Q: The target is an HTH dtxR-type domain-containing protein from a Thermoprotei archaeon.

Target sequence: MHKIQIACPIGLIDLSLTRGLEEYLKAIHRIQRAKGEVRVKDLSEAMKVRAASASEAVRRLARLGLVEHESYGSVKLTVEGLRRARELEERFLSLKLFLERVLGVEPAKAEEESCALEHFISIEAARKLAKLVEQRAGARRP

Starting minibinder: SEFFKRFKSPEDAFIFIQKLGLILPAIDGLLNGDSKPAIEMAEFVIENESGKSRDKAKEKAAFFKANQ

Modelled complex:
């Protein structure tokens, strides 16, 4: 099976993200957009984990340069953290549309499957999928 | 996240995981001009899903077979 994997830019980050850390990054992005500030408590509730686990994930993301601590224990995405979170969103949307329009997957199932698959596909592959959706969407409709 | 809590049984979770394992080859195949893995995915859906999902998969299987 030919797998498509995330490639970290060598000059920007000297690390790779796990699926678990990507879920935290995604949650931080969502909460930051909704509330403006992200606290470890917000993450522990959203991720349904203990505060210690959420705190450890934040520390790992901070060491990777993807988040930074603000005053009073809040967390904020760095420029690179935001970039990576936006790429995850782009991968999700590209997969979802491809599954729906090219492979004919039912919309609710396409959403669930895209959530699971976004961690395995590179941004480059996701962009190729987006182009295929544009080229073949009309040919797929009865 | 709480992925597995959404399944009514271990069998449903297993079928979901099997489908994910067919989607990636289907994607790879289509990116390389080979629709056989997409046909295999559609046939899996026909066997294991119902309603509109199954009907759509029948349509896609026929489409890919006619174009390969």
């Amino acid at each position: 099976m030919h797998k498509i994997q995330i490639a970290c830019p060598i000059g920007l980050i000297d690390l790779s993200l796990t699926r678990g850390l990507e879920e935290y990054l995604k949650a931080i992005h969502r909460i930051q957009r909704a509330k403006g500030e992200v606290r470890v408590k917000d993450l522990s509730e959203a991720m349904k984990v203990r505060a210690a686990s959420a705190s450890e994930a934040v520390r790992r993301l901070a060491r990777l340069g993807l988040v930074e601590h603000e005053s009073y224990g809040s967390v904020k995405l760095t420029v690179e953290g935001l970039r990576r979170a936006r790429e995850l969103e782009e991968r999700f949307l590209s997969l979802k549309l491809f599954l729906e329009r090219v492979l004919g997957v039912e919309p609710a199932k396409a959403e669930e499957e895209s959530c699971a698959l976004e961690h395995f596909i590179s941004i480059e592959a996701a962009r190729k999928l987006a182009k295929l959706v544009e080229q073949r969407a009309g040919a797929r409709r009865p | 996240s709480e992925f597995f809590k959404r399944f009514k049984s271990p069998e449903d979770a297993f079928i979901f995981i099997q489908k994910l394992g067919l989607i990636l080859p289907a994607i790879d195949g289509l990116l390389n001009g080979d629709s056989k893995p997409a046909i295999e995915m559609a046939e899996f859906v026909i066997e294991n899903e119902s309603g509109k999902s199954r009907d759509k998969a029948k349509e896609k299987a026929a489409f890919f077979k006619a174009n390969q």

All structures and binding effects here are computed, and none has been measured.

Is it correct that the first round's variant, L20I/A26G, outperforms the starting design, our initial reference?

A: Incorrect; it is predicted to underperform badly. Binder Leu20 lies against target Glu113, Ala116 and Leu117, and binder Ala26 against target Leu103. The variant has no reliable placement. Isoleucine branches closer to the backbone and glycine tends to loosen helices, so either could disturb the binder's second helix.

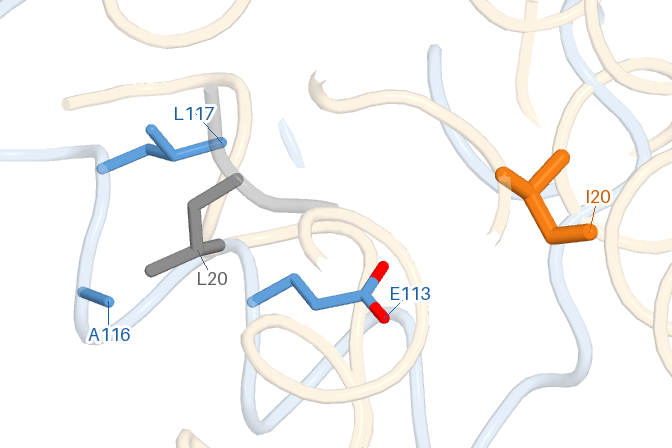
L20I overlaid on the reference pose, with the old side chain gray, the new one orange, and target Glu113, Ala116 and Leu117 blue. Only one of the repeated predictions is pictured each time, with dashes for its possible hydrogen bonds; the description keeps to bonds found in a majority of the models.

Q: Does F16M/F64T strengthen the binder's hold?

A: No, predicted binding gets much weaker. Binder Phe16 covers target Glu112, Glu113 and Ala116, while binder Phe64 meets target Leu103. Losing both rings plausibly removes important packing, but the variant's position is too uncertain to describe new contacts.

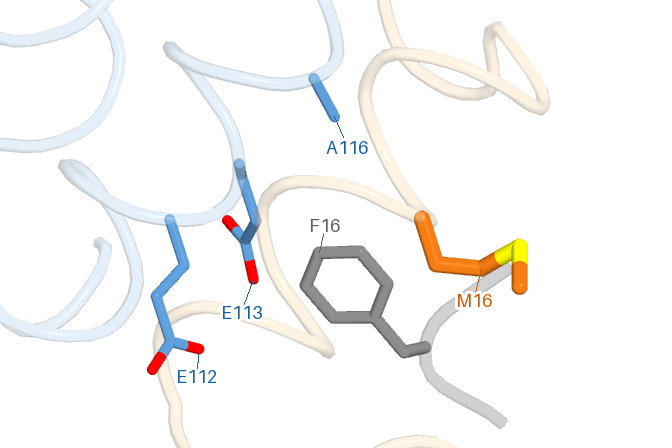
F16M superimposed on the reference pose beside target Glu112, Glu113 and Ala116.

Q: Is G21M/E59L a gain, a loss or neutral?

A: A large predicted loss, with no dependable bound arrangement. Binder Gly21 has no consistent target contact, and binder Glu59 only grazes target Pro142, so the old contacts don't explain it.

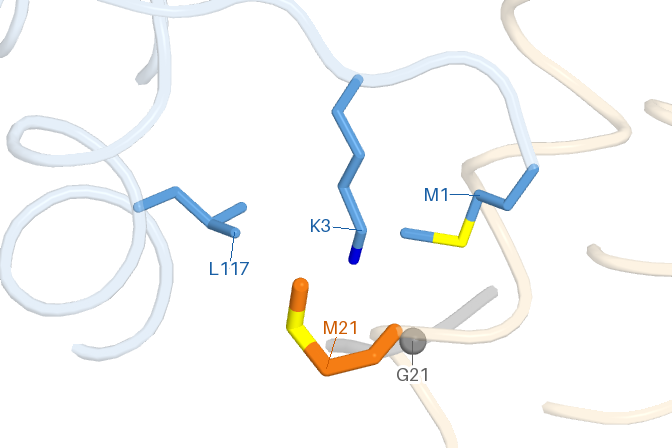
G21M overlaid on the reference pose near target Met1, Lys3 and Leu117.

Q: Is it fair to say L20Y/F64V outperforms the reference?

A: No, it is expected to fall far short, and its docking is unresolved. Tyrosine may crowd the spot binder Leu20 fills beside target Ala116 and Leu117, while valine may not reach target Leu103 as binder Phe64 does.

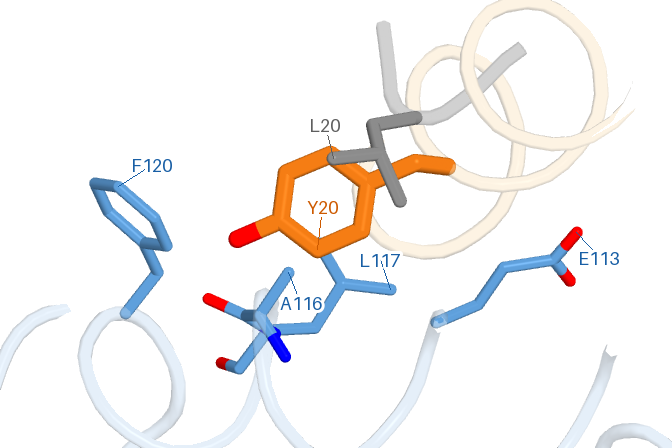
L20Y placed on the reference pose with target Glu113, Ala116, Leu117 and Phe120.

Q: Does L24M/F64L tighten binding?

A: No, modelled binding weakens sharply, and no clear complex emerges. Binder Leu24 and Phe64 normally touch target Leu117 and Leu103, respectively. Both replacements remain hydrophobic, suggesting that shape matters at one or both sites.

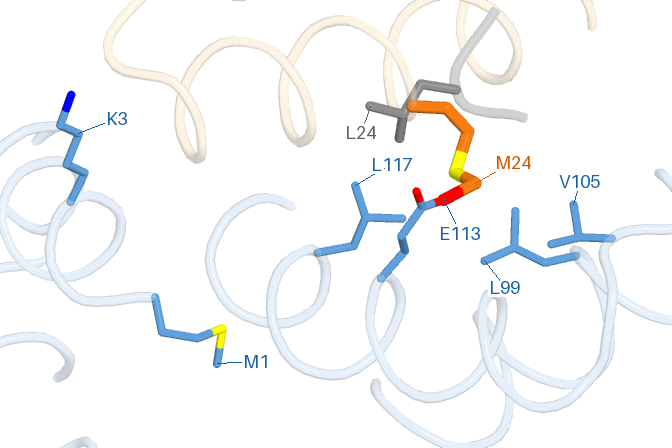
L24M with target residues including Leu99, Val105, Glu113 and Leu117.

Q: How would you label D28H/S53W: gain, loss or neutral?

A: A large computed loss. Binder Asp28 has no regular target partner, and binder Ser53 just brushes target Glu106 and Lys109. Tryptophan might be too bulky for that polar edge, though the variant cannot be placed well enough to tell.

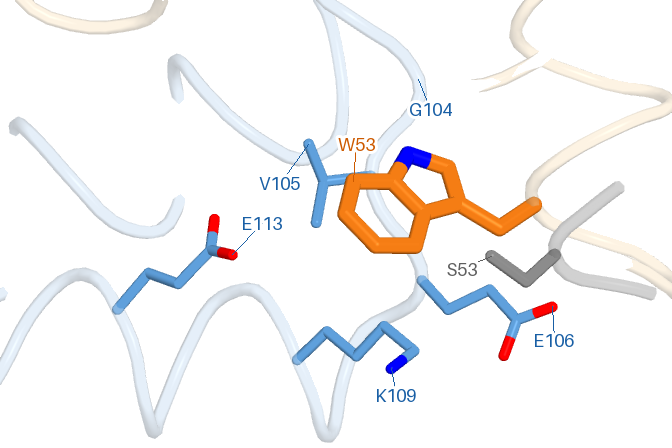
S53W with target residues including Gly104, Glu106 and Lys109.

Q: Is it correct that D28E/A42L outperforms the reference?

A: Correct; it is predicted to bind better and becomes the reference. Binder Glu28, like the aspartate, makes no lasting target contact. In the binder's third helix, Leu42 lightly touches target Leu103, where Ala42 has no steady contact. The larger hydrophobic side chain may help, but neither substitution is tested alone.

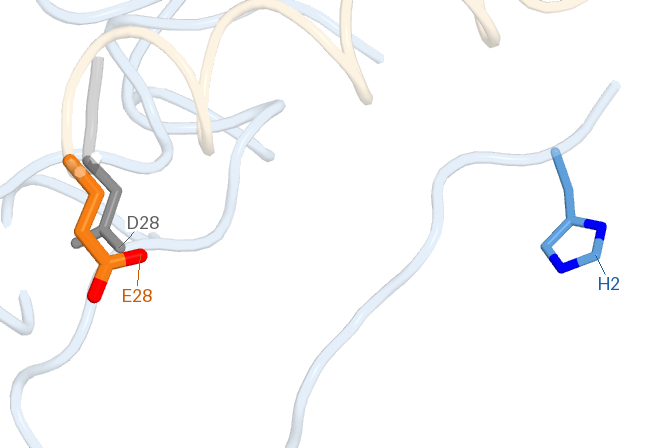
D28E near target His2.

Q: Does A13H strengthen the hold?

A: Yes, it strengthens predicted binding and is carried forward. Neither Ala13 nor His13, in the binder's second helix, consistently touches the target, so the contacts leave this gain unexplained.

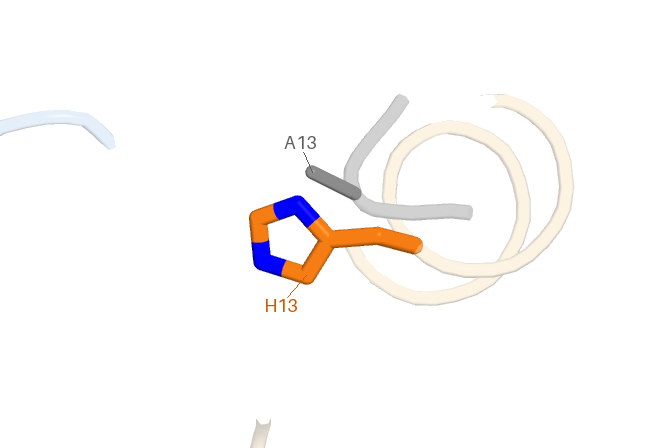
A13H, with no target residue close enough to draw.

Q: Gain, loss or neutral for F16Y?

A: Neutral in the prediction, so binder Phe16 stays. In the current reference its ring rests against target Glu112, and tyrosine does the same. The extra hydroxyl appears tolerated without adding anything.

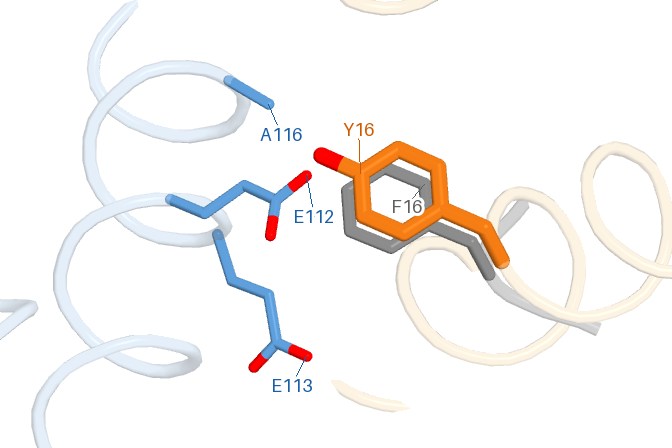
F16Y beside target Glu112, Glu113 and Ala116.

Q: Would you say I27F outperforms the reference?

A: No, it is predicted to do far worse. Binder Ile27 sits against target Phe98 and Leu129. Phenylalanine keeps both and adds target Ala125, but neighbouring binder Leu31 loses target Leu129. The ring probably crowds this hydrophobic patch, so an added contact need not mean a better fit.

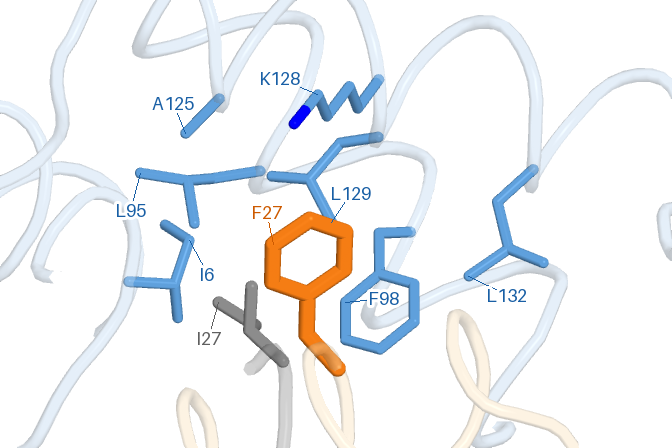
I27F among target residues including Phe98, Ala125 and Leu129.

Q: Does R6K/F64R improve the binder's grip?

A: No, computed binding is much weaker, with no trustworthy placement. Binder Arg6 forms a salt bridge with target Glu112, which the shorter lysine might miss. Replacing binder Phe64 with arginine would also put a charge against hydrophobic target Leu103. This round cannot separate the effects.

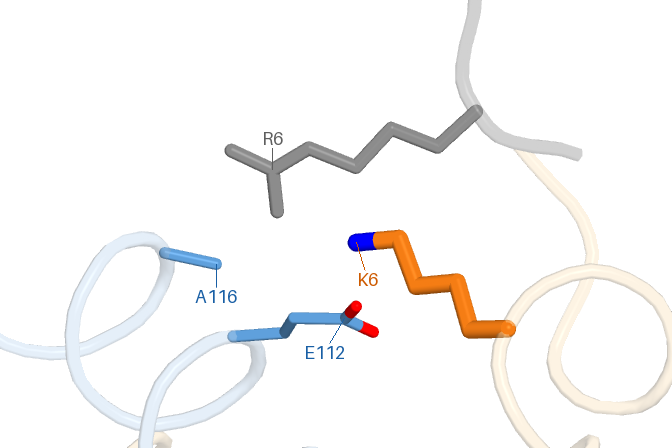
R6K overlaid on the reference pose near target Glu112 and Ala116.

Q: Which label fits E28I: gain, loss or neutral?

A: Neutral as modelled, and binder Glu28 remains. Neither side chain steadily engages the target, which may explain why exchanging a charge for a hydrophobic group matters little.

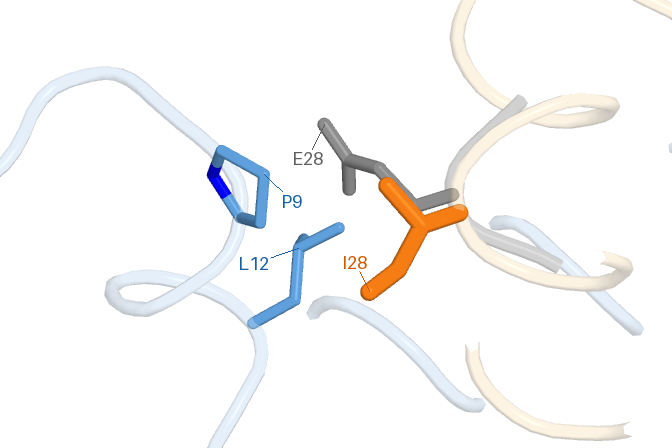
E28I near target Pro9 and Leu12.

Q: Is it correct that I23H/K60G beats the reference?

A: Incorrect; predicted binding is far poorer, and the bound position is uncertain. Binder Ile23 nestles against target Leu99, Glu113 and Leu117, where polar histidine may fit poorly. Binder Lys60 hydrogen-bonds to the backbone of target Arg101 and lies along target Val102, Leu103 and Gly104. Glycine has no side chain to do either job.

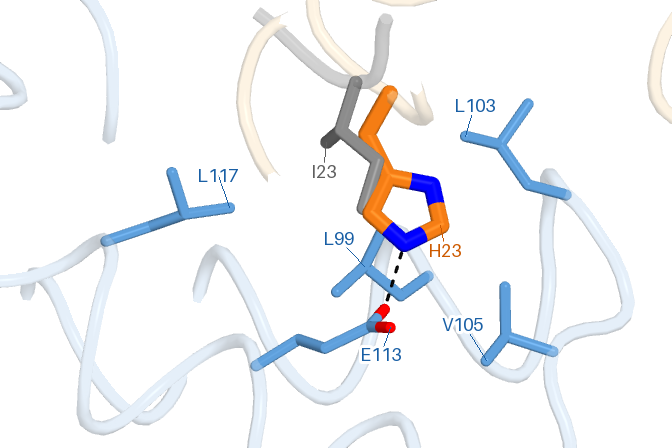
I23H with target residues including Leu99, Glu113 and Leu117.

Q: Does D12A strengthen binding?

A: No, predicted binding stays roughly where it is, so binder Asp12 is retained. Neither residue has a stable target contact, and the charge seems dispensable.

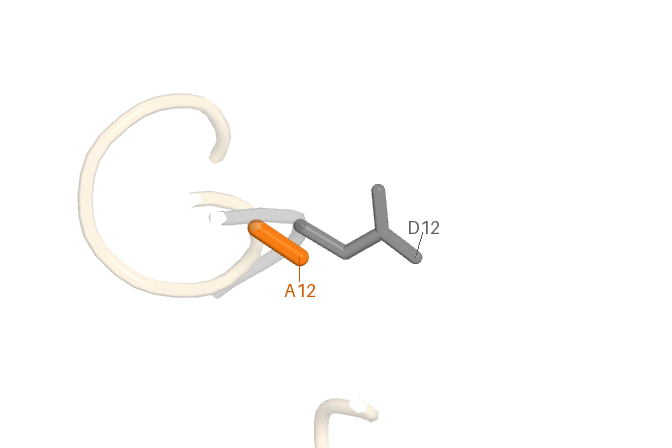
D12A, with no target residue within drawing distance.

Q: Is R6K alone a gain, a loss or neutral?

A: Neutral by prediction, and binder Arg6 stays. Lysine loses the salt bridge to target Glu112 at no evident cost. That points to F64R as the likely cause of the loss with R6K/F64R.

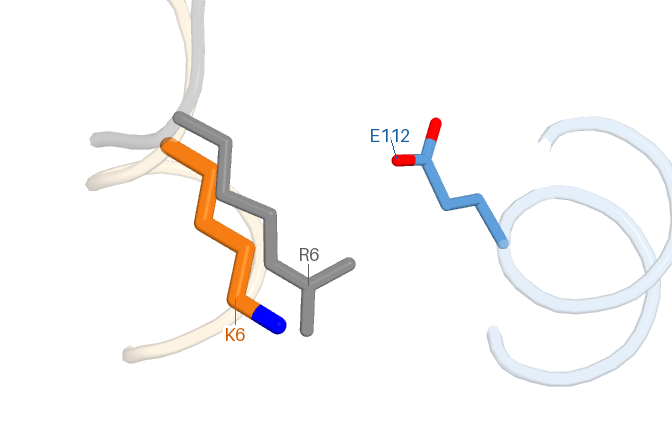
R6K beside target Glu112.

Q: Is it accurate to say L24D/K60L outperforms the reference?

A: No, it is expected to underperform by a wide margin, with no convincing docked arrangement. Aspartate would bring a charge to where binder Leu24 meets target Leu117. Leucine also cannot replace the hydrogen bond from binder Lys60 to the backbone of target Arg101. Either could be responsible.

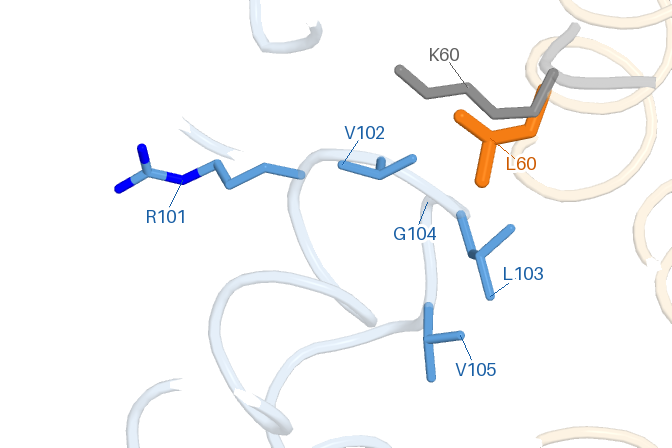
K60L laid over the reference pose along target Arg101 through Val105.

Q: Does P25K/L31I strengthen the binder's hold?

A: Yes, predicted binding improves, and both substitutions join the reference. Binder Ile31 keeps the leucine's contacts with target Lys128 and Leu129 while trading target Leu132 for Ala125. Binder Phe63 also gains contact with target Arg140. Binder position 25 has no persistent target contact either way, though removing proline may steady the second helix. Neither substitution can be credited alone.

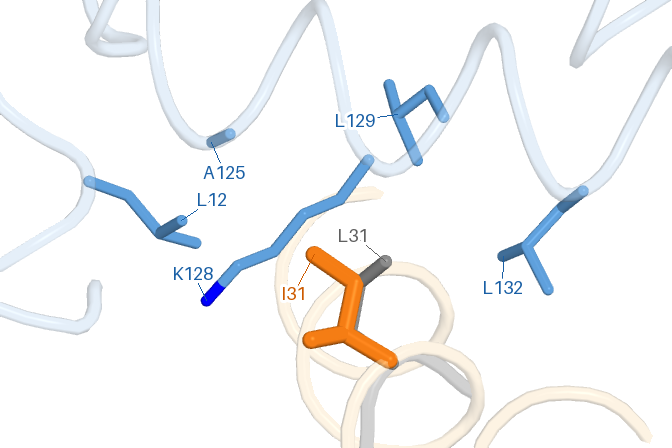
L31I with target residues including Ala125, Lys128, Leu129 and Leu132.

Q: Which design is best overall?

A: The one carrying A13H/P25K/D28E/L31I/A42L, predicted to bind far better than the start.

Its sequence: SEFFKRFKSPEDHFIFIQKLGLILKAIEGLINGDSKPAIEMLEFVIENESGKSRDKAKEKAAFFKANQ

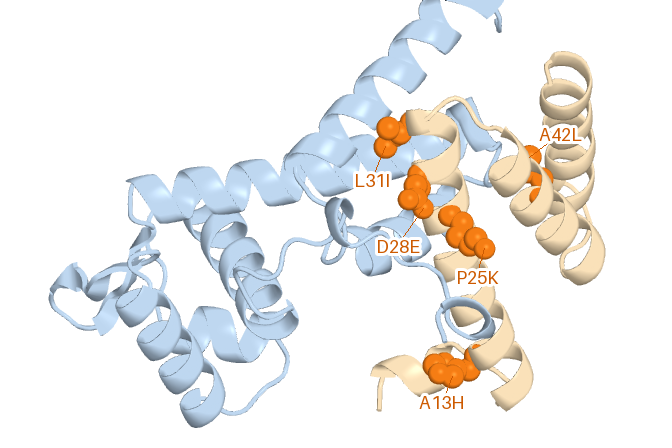
The whole final complex, with the target pale blue, the binder pale orange and side chains that differ from the start as orange spheres.

Q: What does this target want from a binder?

A: The predictions favor closely fitted aliphatic side chains along the binder's second helix. Its Leu20, Ile23 and Leu24 gather around target Leu117, while its Ile27, Leu30 and Ile31 cover the patch around target Phe98 and Leu129. At the acidic edge, binder Lys19 pairs with target Glu113, and binder position 16 accepts phenylalanine or tyrosine. The salt bridge from binder position 6 appears optional.

Around target Leu103, they favor hydrophobic binder Met41 and Phe64, with binder Lys60 reaching the nearby target backbone. Every variant replacing Phe64 fares much worse, although each carries a second substitution.

The clearest things to avoid are a bulky ring at binder position 27 and, by inference, arginine at 64. Paired substitutions also caution against reshaping binder Leu20, making positions 23 or 24 polar, or removing Lys60. The predicted gains come from preserving this core while adjusting residues at its margins or away from the interface.